# Nanobody recognition of an OmpR/PhoB-type domain

The target is an OmpR/PhoB-type domain-containing protein from Actinomycetes.

Target sequence: MHAVATVGRAKEAVGTPDAAGTLRAGGVVMDLGRRRARADGREVVLTATEFDLLSALLRRPGLVHSRERLLSQVWGHTAAAGTRTVDVHVAQVRAKLGDASPIRTVRGVGYTADA

Starting nanobody: EVQLVESGGGLVQPGGSLRLSCAASGFGFDIIQSGWFRQAPGQEREFVAWISQEDGETYYSDSAKGRFTISRDNAKNTVYLQMNSLKPEDTGVYFCAKEVWDLRTKLGRMSWGQGTQVTVSS

Predicted starting complex, target first:
């Protein structure tokens, strides 16, 4: 009797990354476990906040996130920063990703990532 | 489509001043926000200053606060950076960035200028 259930590797990521724990949008690839990002094959060095911001957008491609939602999701509780810190961090992430950036602005609403 | 042209860089002694400008040309867009980033050799681009074209609210990095002033002229699609009390640490290539709203697609994306060199040295 060798119907031993395959011991499941219990390391499946919570959320919507692929089976390897990777988020992708066009040429942008995020390794969630190692917290590394690449853009068109080039390593991109993101701060912890920048990484969390980009991953928040890439987990829900096409969803438009308000500045307030991003502030809450990424900064948690940070009244001193205000919503303008979101704009500046998005701009910095776009700068680091260059032409590979999937981030779009929806005027008057917030930010989204292309699929 | 949209083209960004920076100007105003140069060589200046410590304590000096420079005024950068960046004009957007083309059609079919609005500018939502504009700013300046700078890059020293071997470094990532770093944020300097940001302005909303719509309401004029500004935001500065800690290193820029009190020394640099960002301003806009919406009629000319132009953003300016007045840099006073310049230090050797301010040396780098200064890039204009604009968030460009495409009137046809109703989506915004960043556009970048080619950069203008600022050198602060005695």
């Amino acid at each position: 009797m060798h119907a031993v259930a395959t011991v499941g590797r219990a390391k499946e990521a919570v959320g919507t990354p692929d089976a390897a724990g990777t988020l992708r949008a066009g040429g942008v690839v995020m390794d969630l476990g190692r917290r590394r990002a690449r853009a068109d094959g080039r390593e991109v060095v993101l701060t912890a906040t920048e990484f969390d911001l980009l991953s928040a957008l890439l987990r829900r491609p096409g969803l438009v996130h308000s500045r307030e939602r991003l502030l809450s999701q990424v900064w948690g509780h940070t009244a001193a920063a205000g919503t303008r810190t979101v704009d500046v961090h998005v701009a910095q992430v776009r700068a680091k990703l260059g032409d590979a950036s999937p981030i779009r602005t929806v005027r008057g609403v917030g930010y989204t990532a292309d699929a | 489509e949209v083209q960004l042209v920076e100007s105003g860089g140069g060589l200046v002694q410590p304590g000096g001043s420079l005024r950068l400008s960046c004009a957007a040309s083309g059609f079919g867009f609005d500018i939502i926000q504009s700013g300046w980033f700078r890059q020293a050799p071997g470094q990532e681009r770093e944020f300097v200053a940001w302005i909303s074209q719509e309401d004029g609210e500004t935001y500065y990095s800690d290193s820029a606060k009190g020394r640099f002033t960002i301003s806009r002229d919406n009629a000319k699609n132009t953003v300016y950076l007045q840099m006073n009390s310049l230090k050797p640490e301010d040396t780098g290539v200064y890039f204009c960035a604009k968030e460009v709203w495409d009137l046809r697609t109703k989506l915004g994306r960043m556009s970048w200028g080619q950069g203008t060199q600022v050198t602060v040295s005695s």

Residues are numbered sequentially along each chain, not by an antibody scheme. The site spans a target helix, where Val88, Ala91 and Ala95 form a nonpolar patch among Arg84, Asp87, Gln92 and Arg94, and a strand running through Arg104, Thr105 and Val106 to the loop residue Arg107. The binder meets it with its framework and three variable loops, CDR1 to CDR3.

All structures and binding effects here are computed predictions, not measurements. Each candidate derives from the incumbent, the best design so far.

## 1. Isoleucine 32 to leucine, threonine 105 to isoleucine

Binder Ile32, in CDR1, rests against target Arg107, while binder Thr105, in CDR3, has no lasting contact. The candidate is predicted to outbind the starting design, and both mutations carry forward.

Leu32 still lies against Arg107, and Ile105 finds no steady partner. The contacts do not explain the gain, and neither mutation can be credited alone.

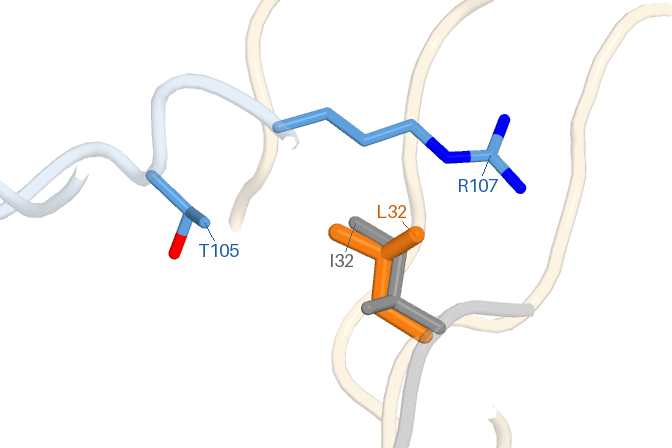
Isoleucine 32 to leucine, with the old side chain gray, the new one orange, and target Thr105 and Arg107 blue. Throughout, dashed lines are the polar contacts of just the one model drawn; the discussion ignores those that don't recur across predictions.

## 2. Tryptophan 50 to serine, glutamate 54 to phenylalanine

In CDR2, Trp50 covers target Val88 and Ala91, whereas Glu54 makes no steady contact. This form is modelled to perform far worse than the incumbent.

Neither new residue engages the target. Elsewhere, binder Gln33 loses target Asp87 and Tyr111, among other shifts. Uncovering the nonpolar patch is a likely cost, although Phe54 may contribute.

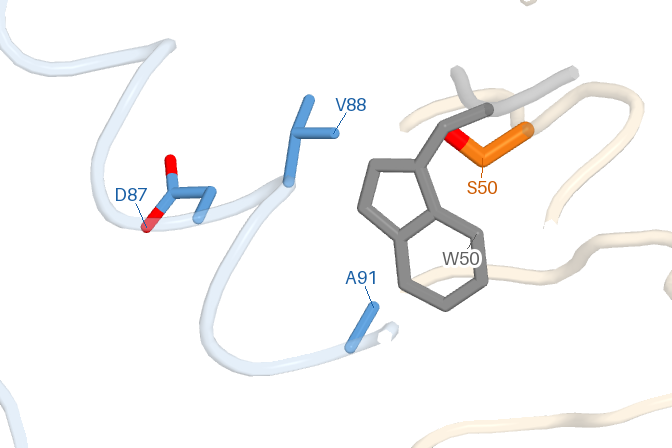
Tryptophan 50 to serine, beside target Asp87, Val88 and Ala91.

## 3. Tryptophan 50 to lysine, tryptophan 101 to glutamine

Binder Trp50 sits on the helix patch, and Trp101, in CDR3, lies against target Val106 and Arg107. Bearing both substitutions, the binder is expected to bind far less strongly than the incumbent.

No reliable bound arrangement emerges. Exchanging two broad rings for flexible polar chains plausibly weakens packing on both parts of the site.

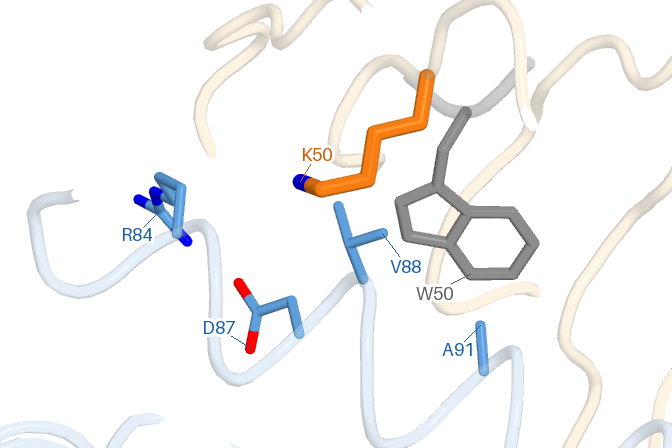
Tryptophan 50 to lysine, with target Arg84, Asp87, Val88 and Ala91.

## 4. Glycine 108 to tyrosine

The backbone of binder Gly108, in CDR3, hydrogen-bonds to target Arg94 and to the backbone of target Thr105. Computed binding strength for the variant is lower than for the incumbent.

Tyr108 keeps the Thr105 bond, leans on that residue and Arg107, and hydrogen-bonds to the latter. However, the Arg94 bond disappears, as do some CDR1 contacts. The added side chain seems to disturb more than it supplies.

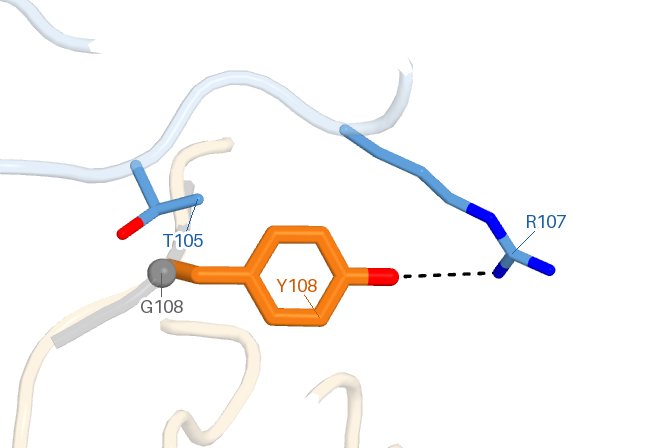
Glycine 108 to tyrosine, near target Thr105 and Arg107.

## 5. Glycine 108 to isoleucine

The same glycine, bonded to target Arg94 and Thr105, now gives way to a branched residue. The variant is predicted to bind far less avidly than the incumbent.

It cannot be placed on the target with confidence. Together with the tyrosine result, this suggests that the loop needs glycine's small size or backbone freedom.

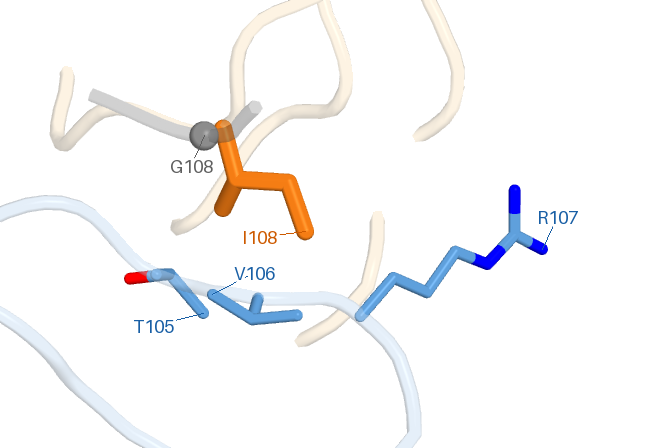
Glycine 108 to isoleucine, with target Thr105, Val106 and Arg107.

## 6. Glutamate 54 to glutamine

This mutation neutralizes binder Glu54, which has no steady partner in the incumbent. In predicted binding, the two designs are about equivalent, so the incumbent stays.

Gln54 is likewise unengaged, and the charge appears to matter little in this setting. That points tentatively to Trp50 as the costlier loss in candidate 2.

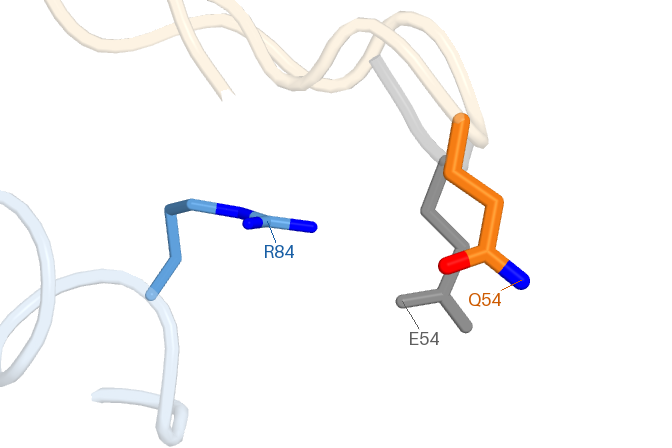
Glutamate 54 to glutamine, with target Arg84.

## 7. Leucine 107 to phenylalanine

Binder Leu107, in CDR3, only grazes target Arg104, Thr105 and Val106. The binder with phenylalanine is predicted to underperform the incumbent.

Phe107 settles against Arg104 and Val106, so the contacts leave the decline unexplained. Closer contact need not mean a better fit.

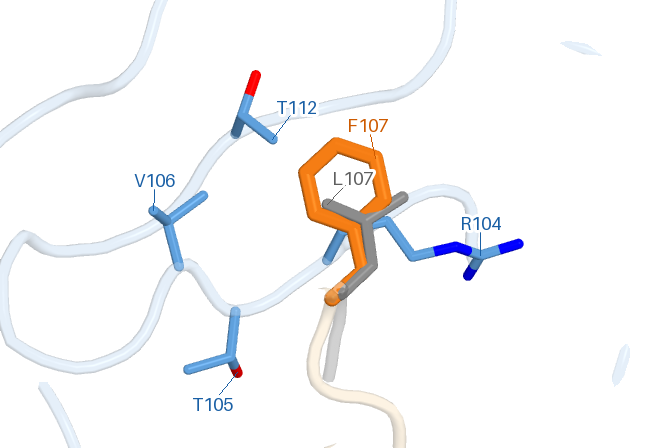
Leucine 107 to phenylalanine, with target Arg104, Thr105, Val106 and Thr112.

## 8. Leucine 32 to tyrosine

Binder Leu32 lies against target Arg107. The tyrosine form performs far worse than the incumbent in the prediction.

Tyr32 touches target Arg67, Thr105 and Arg107, and hydrogen-bonds to Arg67 and the backbone of target Gly108. Meanwhile, binder Asp30 loses its packing against Arg107. The ring may crowd this corner at a cost that its hydrogen bonds cannot repay.

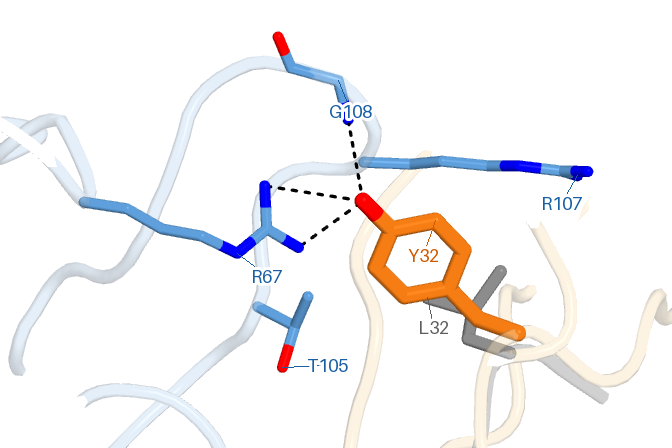
Leucine 32 to tyrosine, among target Arg67, Thr105, Arg107 and Gly108.

## 9. Tyrosine 59 to aspartate, methionine 110 to tryptophan

Tyr59, in CDR2, contacts target Arg84 and Val88, and Met110, in CDR3, rests on target Arg94. With both substitutions, the binder is modelled to bind much less strongly.

Asp59 retains only Val88, while Trp110 meets Ala91 and Arg94. Binder Trp50 shifts from Ala91 toward Arg84 and Asp87, and binder Asp55 loses its salt bridge to Arg84. A charge beside nonpolar Val88, extra bulk at position 110, or both could be responsible.

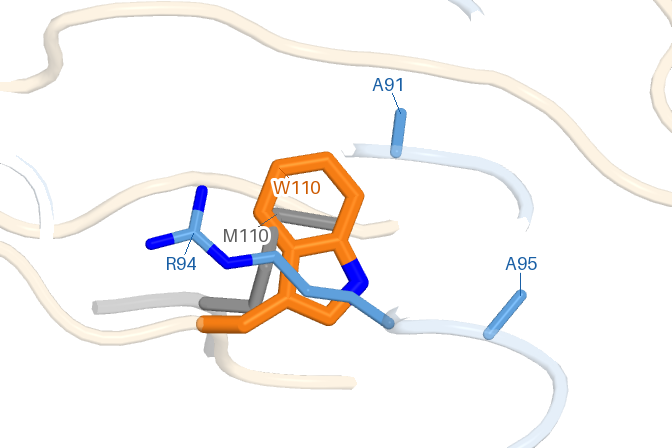
Methionine 110 to tryptophan, beside target Ala91, Arg94 and Ala95.

## 10. Glutamate 57 to aspartate

Glu57, in CDR2, lies along target Arg84 and forms a salt bridge with it. Predicted binding strength seems level with that of the incumbent, which is retained.

The shorter Asp57 gives up the packing but keeps the bridge, suggesting that either acid serves.

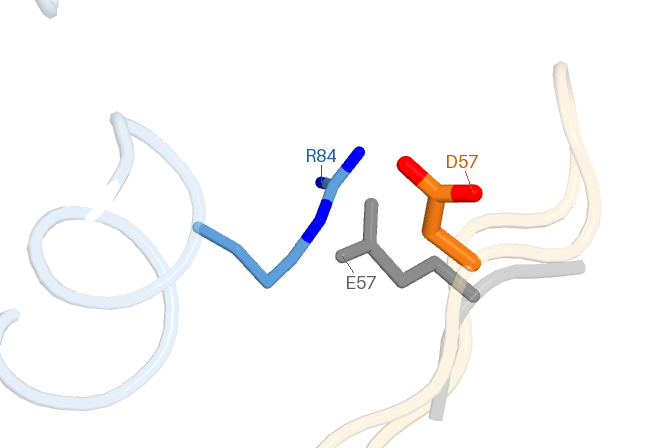
Glutamate 57 to aspartate, beside target Arg84.

## 11. Glutamine 33 to histidine

Gln33, in CDR1, touches target Asp87 and hydrogen-bonds to target Tyr111. The variant is expected to bind about as well as the incumbent and is not adopted.

His33 keeps the Asp87 contact without the Tyr111 bond. A backbone hydrogen bond gained between binder Arg45 and target Gln92 may compensate.

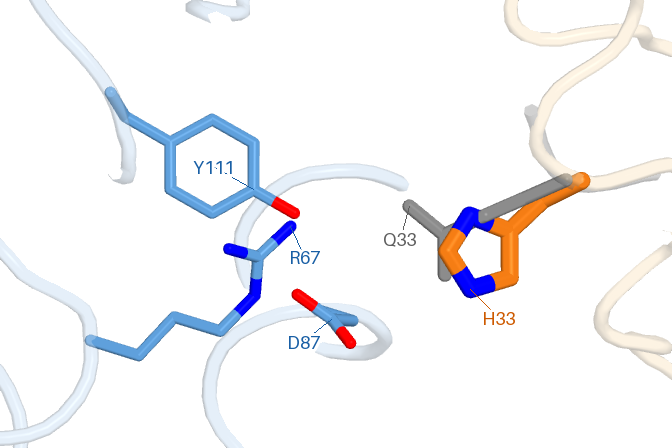
Glutamine 33 to histidine, with target Arg67, Asp87 and Tyr111.

## 12. Leucine 32 to tryptophan

The largest side chain replaces binder Leu32, next to target Arg107. Compared with the incumbent, computed binding is far weaker.

Trp32 still meets Arg107, so the contacts offer no explanation. With tyrosine also disfavored, limited room for a large ring is a reasonable inference.

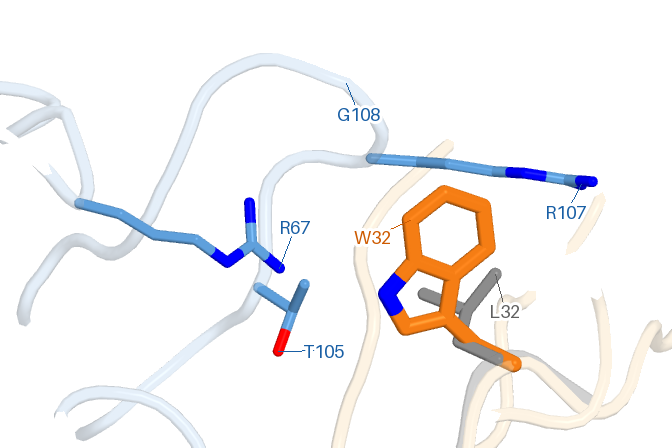
Leucine 32 to tryptophan, among target Arg67, Thr105, Arg107 and Gly108.

## 13. Aspartate 30 to asparagine

Asp30, in CDR1, sits against target Arg107 in a salt bridge. The binder with asparagine falls short of the incumbent in predicted binding.

Asn30 keeps only a hydrogen bond to Arg107. Because the two side chains are similar in size, the missing negative charge is the likely cause.

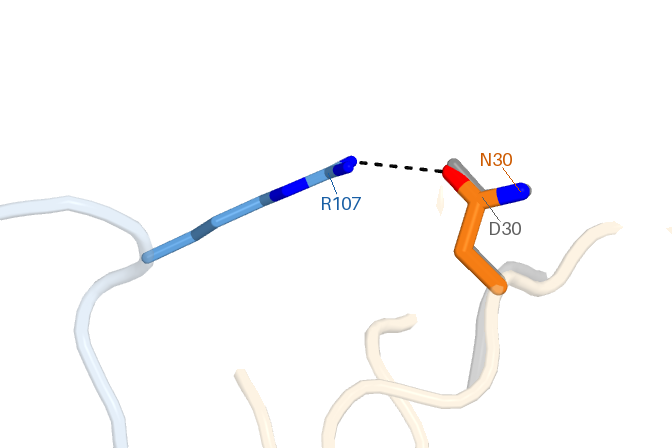
Aspartate 30 to asparagine, beside target Arg107.

## 14. Tryptophan 50 to arginine, aspartate 55 to tryptophan

In CDR2, Trp50 covers target Val88 and Ala91, and Asp55 pairs with target Arg84. This form is predicted to perform far worse than the incumbent.

Its position on the target is uncertain. Placing a cation near an arginine-bearing helix while removing an acid is probably unfavorable. Every candidate lacking Trp50 fares badly, although each carries a second mutation.

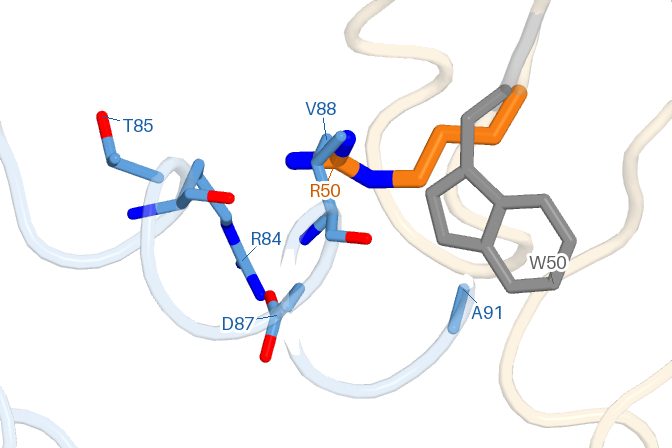
Tryptophan 50 to arginine, laid onto the earlier design's pose, with target Arg84, Thr85, Asp87, Val88 and Ala91.

## 15. Glutamate 99 to aspartate

Glu99, in CDR3, forms a salt bridge with target Arg94 and both touches and hydrogen-bonds to target Thr105. Bearing aspartate, the binder is predicted to bind far more strongly, and it becomes the incumbent.

Asp99 preserves all these interactions. Binder Leu32 now also reaches target Thr105, and binder Leu107 rests on target Arg104, although binder Arg109 brings a like charge near that arginine. The shorter acid may let the loops sit closer to the strand.

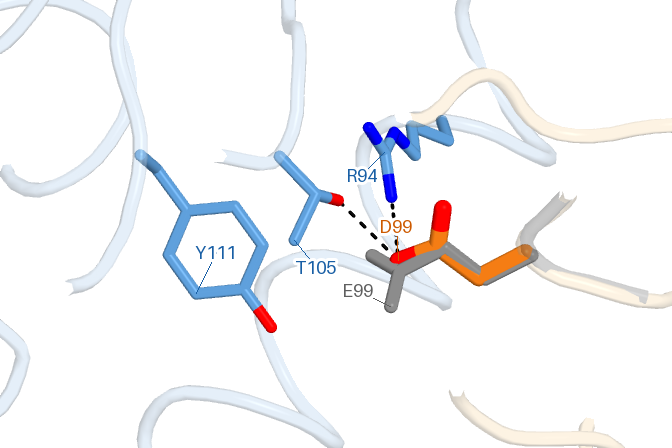
Glutamate 99 to aspartate, with target Arg94, Thr105 and Tyr111.

## 16. Glutamate 57 to aspartate, alongside Asp99

In the new incumbent, binder Glu57 touches target Arg84 without a salt bridge. Computed binding strength for the variant is about level with the incumbent's, so Glu57 stays.

Asp57 trades the packing for a salt bridge, apparently an even exchange.

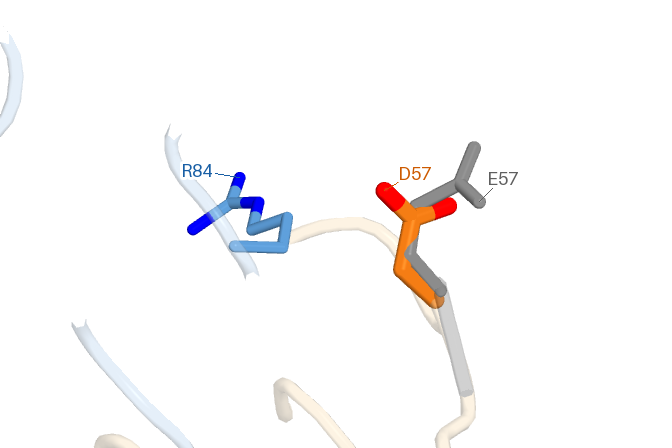
Glutamate 57 to aspartate, shown with target Arg84.

## What the target wants from a binder

The best design is candidate 15, predicted to bind far better than the start. It carries isoleucine 32 to leucine, glutamate 99 to aspartate and threonine 105 to isoleucine.

Final sequence: EVQLVESGGGLVQPGGSLRLSCAASGFGFDILQSGWFRQAPGQEREFVAWISQEDGETYYSDSAKGRFTISRDNAKNTVYLQMNSLKPEDTGVYFCAKDVWDLRIKLGRMSWGQGTQVTVSS

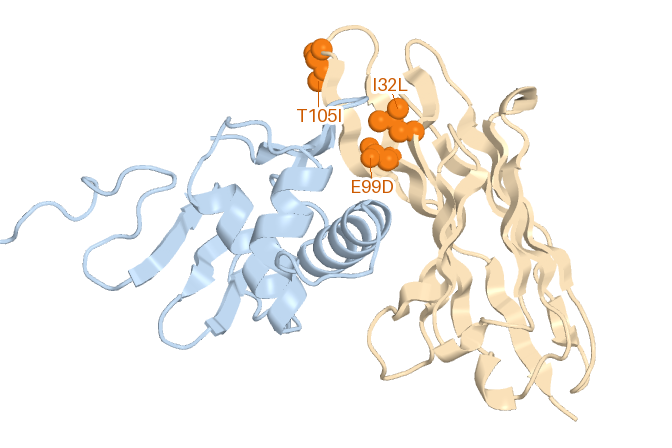
The final complex, with the target pale blue, the binder pale orange and side chains that differ from the start as orange spheres.

The predictions favor acids facing the target's arginines: binder Asp30 at Arg107, Asp55 at Arg84 and, above all, the short Asp99 at Arg94. Either acid suits position 57, and position 33 accepts glutamine or histidine. Binder Glu54, replaceable by glutamine earlier, pairs with Arg107 in the final model.

They also favor broad nonpolar side chains over the helix. Binder Trp50, Tyr59 and Met110 lie there with framework Phe37, Phe47 and Trp112, while Trp101 covers target Val106 and Arg107. Support for these residues, and for Asp55, comes only from modelled contacts or paired mutations.

Near the strand, the predictions favor compact binder residues: glycine at 108 and leucine at 32 and 107. They disfavor aromatic rings at those positions, isoleucine at 108, neutralizing Asp30, and the combinations that remove Trp50.